# Reading the interface between a minibinder and an ATLF-like domain

## The surface being covered

What does the binder cover on its target, the ATLF-like domain-containing protein from *Paenibacillus larvae*? Mostly a greasy patch, where helices meet the edge of a strand, with charged and polar groups around its rim.

Target sequence: MVHRTETLLEQFISHIPRNILVGSVEKMNQDAAFIFTDNSLVFYDGNPDDLGFYNPAKKNLIIQINHEGHILKKDEVINTLFHEFGHTVDDLLFDNISLEKEFNEIYEEEKDNITIEEYIKEDSVEFFGGVFGYLYSPNLQQREQIQREAPKTCEFIKNLVENYPSL

Starting design, an 84-residue minibinder: MLKEDKELTKLLRGNVLIIPRGLTIPPKKADDPDIFEEFLEAGLDWARKQGYSDEEVEEYKQKLINFFPRLRENAIREREEEEQ

Backbone model:
Amino acid sequence: MVHRTETLLEQFISHIPRNILVGSVEKMNQDAAFIFTDNSLVFYDGNPDDLGFYNPAKKNLIIQINHEGHILKKDEVINTLFHEFGHTVDDLLFDNISLEKEFNEIYEEEKDNITIEEYIKEDSVEFFGGVFGYLYSPNLQQREQIQREAPKTCEFIKNLVENYPSL
Amino acid sequence: MLKEDKELTKLLRGNVLIIPRGLTIPPKKADDPDIFEEFLEAGLDWARKQGYSDEEVEEYKQKLINFFPRLRENAIREREEEEQ
């Protein structure tokens, strides 16, 4: 558990832009912004069927390392962490910009081009979180695929990230 | 080992809490007078078994102390919801 968590954090630090990570942590729950656990998410006000979630009321992010007594694959945990961090960024840094008209127009235009994951097409909030997660993924194939399938969404998110104040 | 920003790593690790399976506050025991000490002792025992240094154990202890009220609130809420 501890070693796997350290490995995940190294990947996360290496791929998330510094200004975004610092800015998010400063706005997150100061006692426990990131919780890595084998316990059911119900103990953290989450859905027991999920592998992780961002809690906007508590401003923390909860990720499972094991689920229902089974060790999750590294790629599954990484994908969940980056996806849920996308929701964190949307909420805390960009005031739920995924709900704004401009982003929703891009979402409606690009959602049907997505093949990398069906779930992220569900609504504009999941689309923002999911596309963010793949855009900054440690997996090169995922980064290339999402940029091919949702180029306008990727550009929109890159512009937000690049314009976010540094330091 | 990747080269990383040591200040960013310290910031992130200071905001990470690891909760292993079984380190919980059972809803029925949330009001027990000893529950805080039992939770803390169980967590520190786990951390030592993971090979945490004395400094790492102390850091983990402070995180558990700080987070305990949140876990207790959630356990009480879960108990109340089960009684409905």

On the target, Leu9, Phe12, Ile13, Leu21, Val22 and Val25 supply much of the helical grease, and Phe34, Ile35 and Phe36 form the strand. Arg18, Asp38, Asn39, Asp45 and Lys58 add charge and polarity. The binder answers with a first helix over the target's helices, a short strand (Val16 to Ile19) paired with the target's strand, a loop beside Asn39, a second helix near Val2, and a third helix by Phe43 and Tyr44.

No laboratory measurement of affinity supports the outcomes below; they and the structures are computed. Each variant is compared with the template, the best design so far.

## The first helix and the strand

The binder's Leu8, on the first helix, nestles against the target's Ile13, Arg18 and Leu21, while Glu78, on the third helix, only grazes Phe43. Does the L8F, E78D variant hold on to the target more tightly?

Seemingly not; its grip is predicted to loosen, and the template stays unchanged. Neither new side chain is placed with confidence, so the contacts explain little. Phenylalanine may be too bulky for leucine's place, but the two mutations come together and the blame can't be divided.

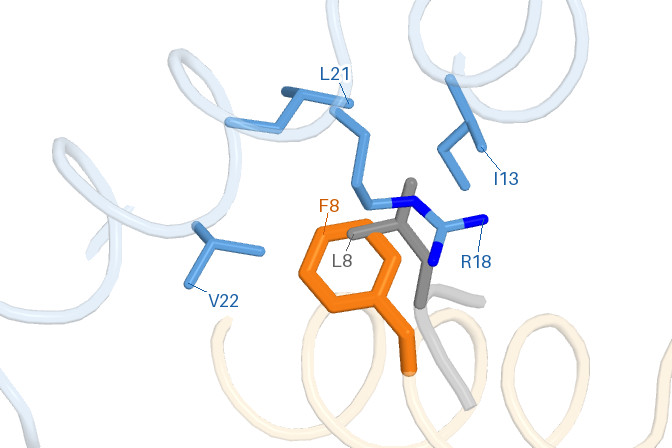
Close-up of L8F, with the old side chain in gray, the new one in orange and the target's Ile13, Arg18, Leu21 and Val22 in blue. These views use one predicted model apiece and draw its polar contacts as dashes; some don't hold up in repeat predictions, and the text doesn't count them.

Leu11 of the binder's first helix rests on the target's Val22 and Val25, and Thr24 in the loop sits against Phe43. What is the binding outcome of L11M together with T24I?

A predicted improvement, so both mutations enter the template. Met11 keeps both valine contacts, and Ile24 touches Asn39 as well as Phe43. The salt bridge from the binder's Arg13 to the target's Glu6 disappears from the model. The likely gain is more nonpolar surface beside Phe43, though this pair alone cannot show which mutation matters.

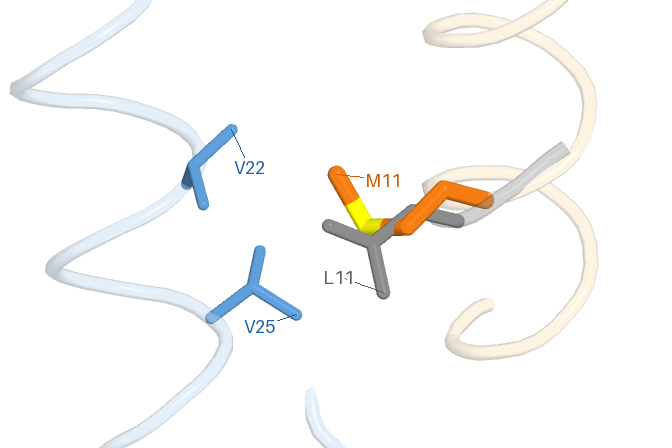
Close-up of L11M with the target's Val22 and Val25.

Leu17 lies on the binder's strand, its side chain against the target's Ala32 and its backbone hydrogen-bonded with Phe34 and Phe36. Hypothetically, would L17V make this binder worse at binding the target or better?

Worse, by prediction, and the mutation is dropped. Val17 keeps all of those contacts, but the neighboring Ile19 loses its touch on the target's Ile35 and Tyr44. Valine is smaller than leucine, which perhaps leaves the strand less well filled.

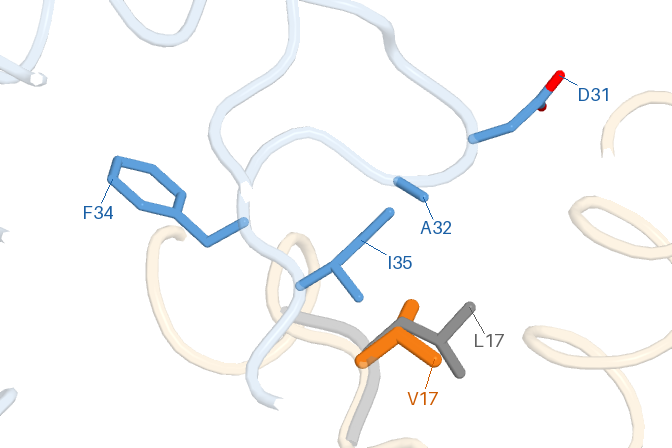
Close-up of L17V with the target's Asp31, Ala32, Phe34 and Ile35.

## The third helix, the strand's end and the loop

Glu78, near the end of the binder's third helix, makes only glancing contact with the target's Phe43. For binding to the target, is the E78R variant an upgrade or a downgrade?

An upgrade, the prediction says, and Arg78 joins the template. It now lies against Phe43, and the salt bridge between the binder's Arg13 and the target's Glu6 returns. Arginine's longer side chain probably helps it cover the aromatic ring.

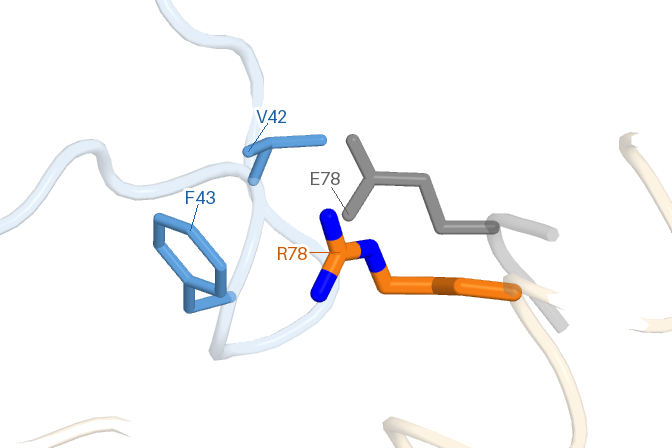
Close-up of E78R with the target's Val42 and Phe43.

Does the I19Y, R21N variant hold on to the target more tightly? In the template, the binder's Ile19 sits against the target's Ile35 and Tyr44, and its backbone hydrogen-bonds with Phe36 and to Thr37. Arg21, in the loop, brushes Asp38, Asn39 and Gly69.

Seemingly not; its grip is predicted to loosen badly, and both mutations are discarded. Neither new residue has a reliable position in the model. Tyrosine is larger and more polar than isoleucine, which may suit this greasy spot poorly, but R21N could share the blame.

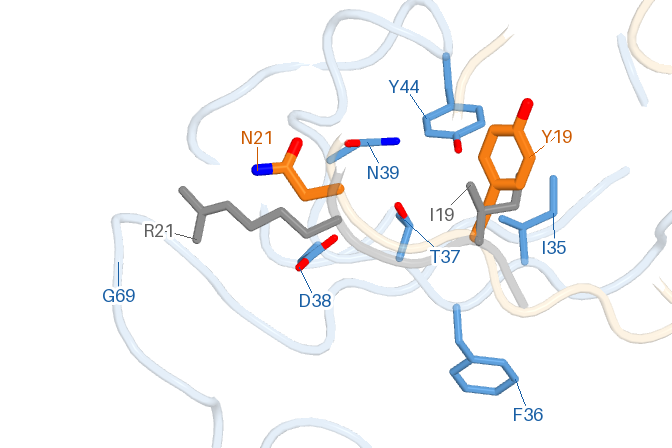
Close-up of I19Y and R21N with the target's Ile35, Phe36, Thr37, Asp38, Asn39, Tyr44 and Gly69.

The backbone of the binder's Leu23 hydrogen-bonds to the target's Asn39, and Gln50, on the second helix, leans on Val2. What is the binding outcome of L23F with Q50H?

A large predicted reduction, so the template stands. Phe23 loses the hydrogen bond and merely brushes Asn39; His50 has only a light touch on Val2. The bulkier phenylalanine may disturb the loop, though the variant does not separate its effect from that of Q50H.

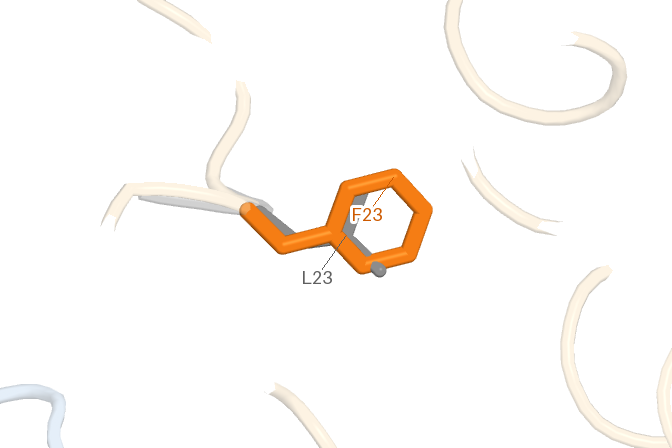
Close-up of L23F, where no target residue is close enough to be drawn.

Arg70, on the binder's third helix, lies along the target's Lys58, placing two positive charges close together. Hypothetically, would R70Y make this binder worse at binding the target or better?

Better, by prediction, and Tyr70 is carried forward. Its side chain hydrogen-bonds to the backbone of the target's Tyr44 and rests on both Tyr44 and Lys58. Removing a like-charge clash while adding an aromatic ring is a reasonable explanation.

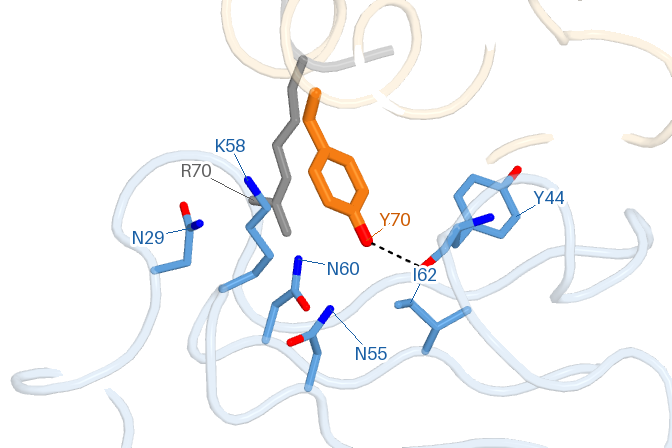
Close-up of R70Y with the target's Asn29, Tyr44, Asn55, Lys58, Asn60 and Ile62.

Pro20 opens the binder's loop, and its backbone hydrogen-bonds to the target's Asn39. For binding to the target, is the P20N variant an upgrade or a downgrade?

A downgrade, and a steep one in the prediction; proline stays. Asn20 keeps the backbone hydrogen bond, but the nearby Gly22 loses its own bond to Asn39. A polar side chain may fit less well here than compact, nonpolar proline, although the contacts hardly account for so large a drop.

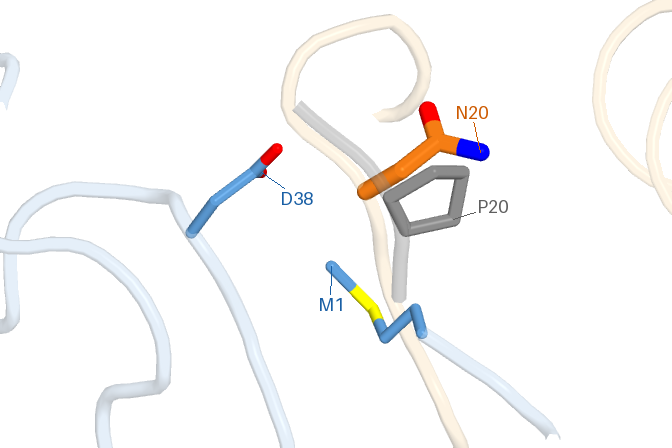
Close-up of P20N with the target's Met1 and Asp38.

## Back across the helices, strand and loop

Does the A42K, F67L variant hold on to the target more tightly? The binder's Ala42, on the second helix, has no steady contact with the target. Phe67, on the third, fits against Ala32, Ile35 and Tyr44.

Seemingly not; its grip is predicted to stay similar, and the template is kept. Lys42 also finds no steady partner, while the smaller Leu67 only skims Ile35. Why losing the aromatic contacts costs so little is unclear, and A42K might mask an effect.

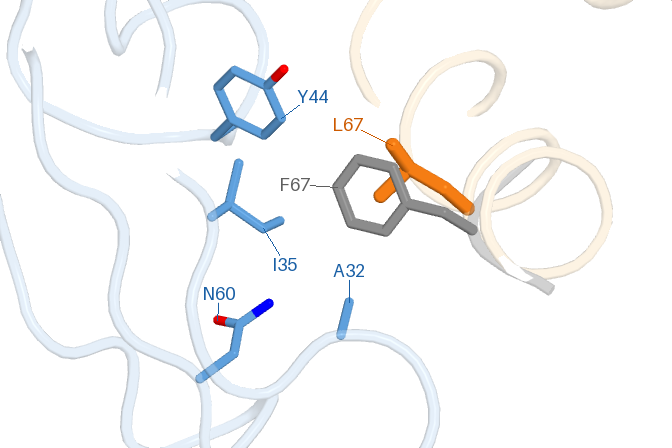
Close-up of F67L with the target's Ala32, Ile35, Tyr44 and Asn60.

Ile18, on the binder's strand, reaches the target's Met1, Val2 and Thr5. What is the binding outcome of I18P?

A predicted reduction, so isoleucine remains. Pro18 touches Met1 alone, and nearby the binder's Leu12 loses the target's Phe12. Proline's smaller side chain probably covers less of this nonpolar corner.

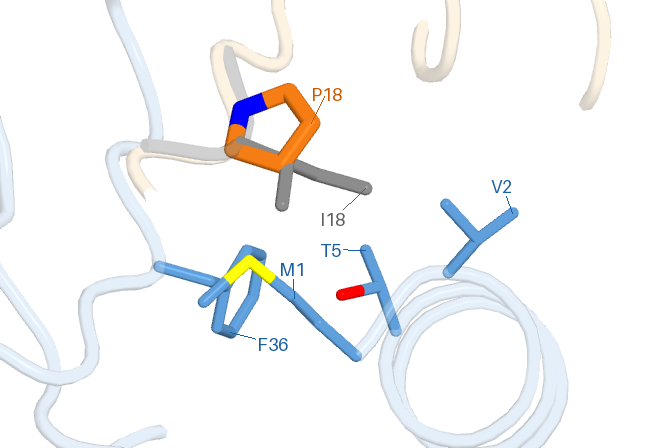
Close-up of I18P with the target's Met1, Val2, Thr5 and Phe36.

Hypothetically, would P20R make this binder worse at binding the target or better? Pro20 is still the loop residue whose backbone hydrogen-bonds to the target's Asn39.

Much worse, by prediction, and the mutation is rejected. Yet Arg20 keeps that hydrogen bond, forms a salt bridge with the target's Asp38 and touches Met1. Meanwhile, the binder's Ile18 loses Met1 and Val2, and Trp46 loses Val2. As with asparagine, a larger polar side chain may simply suit this spot less than proline.

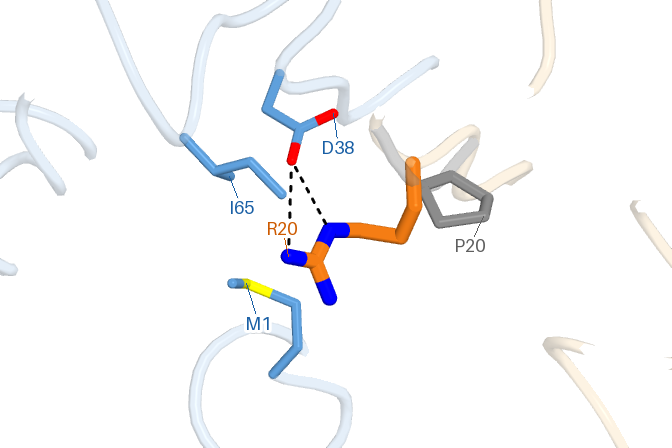
Close-up of P20R with the target's Met1, Asp38 and Ile65.

The backbone of the binder's Glu4, on the first helix, hydrogen-bonds to the target's Arg18, and Leu71, on the third helix, sits against Tyr44. For binding to the target, is the E4Q, L71Y variant an upgrade or a downgrade?

An upgrade, the prediction says, and both mutations enter the template. Gln4 lies against Arg18. Tyr71 hydrogen-bonds to Asn39 and Tyr44 and also covers Phe43. Tyrosine offers both an aromatic face and a polar group, a plausible match for this mixed surface, but the pair does not reveal how the gain is shared.

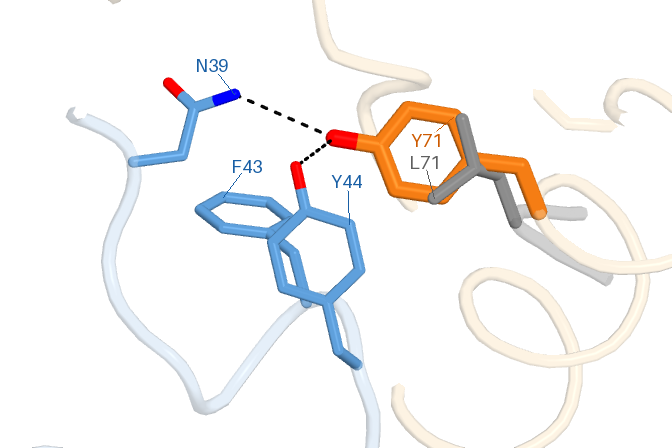
Close-up of L71Y with the target's Asn39, Phe43 and Tyr44.

Does the I24Q variant hold on to the target more tightly? The template's Ile24, in the binder's loop, rests on the target's Phe43.

Seemingly not; its grip is predicted to loosen, and isoleucine stays. Gln24 does gain a hydrogen bond to Asn39 and still touches Phe43, but the binder's Gly22 loses its bond to Asn39, and Tyr71 loses the one to Tyr44. A polar side chain is probably a poorer partner for Phe43's greasy ring.

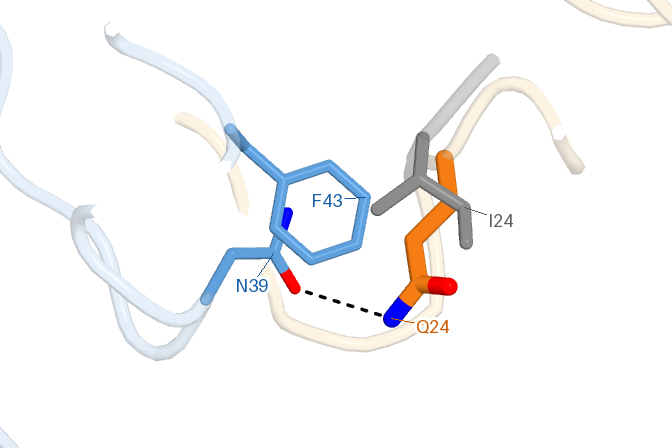
Close-up of I24Q with the target's Asn39 and Phe43.

Tyr71, on the binder's third helix, now hydrogen-bonds to the target's Asn39 and Tyr44 and covers Phe43 and Tyr44. What is the binding outcome of Y71L?

A predicted reduction, so tyrosine is retained. Leu71 keeps only the contact with Tyr44. Because Gln4 is untouched, this variant isolates position 71 and supports tyrosine there, probably for its polar group and broader aromatic surface.

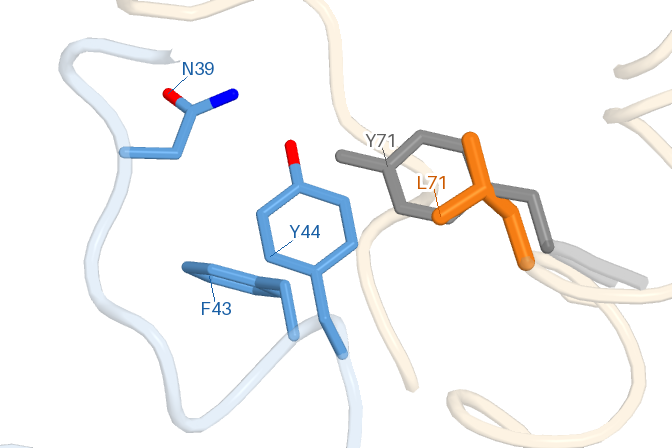
Close-up of Y71L with the target's Asn39, Phe43 and Tyr44.

Trp46, on the binder's second helix, lies against the target's Val2. Hypothetically, would W46F make this binder worse at binding the target or better?

Neither, by prediction, and the template keeps its tryptophan. The smaller Phe46 makes only faint contact with Met1 and Val2. This edge of the interface apparently tolerates either aromatic residue.

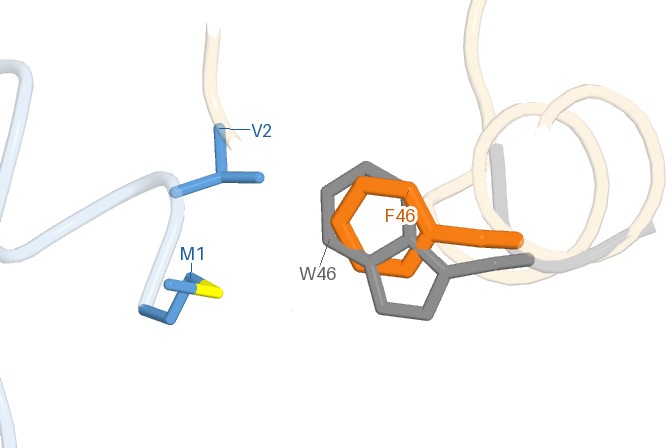
Close-up of W46F with the target's Met1 and Val2.

## What this target wants from a binder

Which design comes out best? The last template, which carries E4Q, L11M, T24I, R70Y, L71Y and E78R and is predicted to bind far better than the starting design.

Final design: MLKQDKELTKMLRGNVLIIPRGLIIPPKKADDPDIFEEFLEAGLDWARKQGYSDEEVEEYKQKLINFFPYYRENAIRRREEEEQ

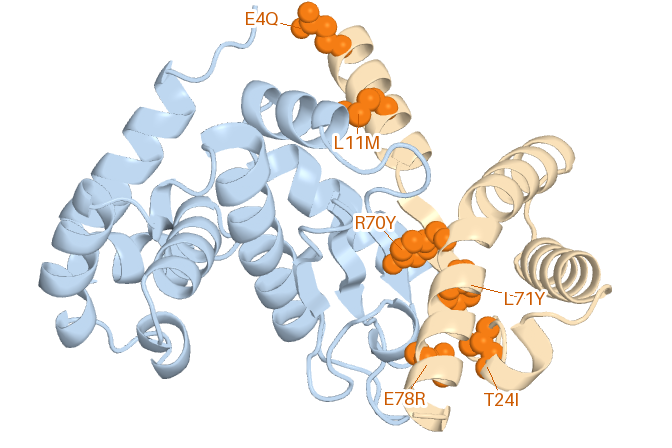
The whole final complex, with the target in pale blue, the binder in pale orange and the side chains that differ from the start as orange spheres.

What do the predictions favor? On the binder's third helix, tyrosine at 70 and 71 and arginine at 78, which together cover Phe43, Tyr44 and Lys58. Position 71 has the firmest support, since returning it to leucine weakens the prediction. At 70, a positive charge facing Lys58 is best avoided.

In the loop, they favor proline at 20 and a nonpolar isoleucine at 24. Both polar replacements for Pro20 fare far worse, even the one that gains a salt bridge. On the strand, leucine at 17 and isoleucine at 18 are preferred to the smaller residues tried.

Where does doubt remain? Leu8, Ile19 and Leu23 look worth keeping, but each was changed alongside another residue. The separate merits of Met11 and Gln4 are also unresolved, while Trp46 seems open to phenylalanine.

The broader lesson is to match grease with grease, use tyrosine where aromatic and polar groups mix, and not to judge a mutation by its new contacts alone: Arg20 and Gln24 both gain polar contacts, yet both are predicted to weaken binding.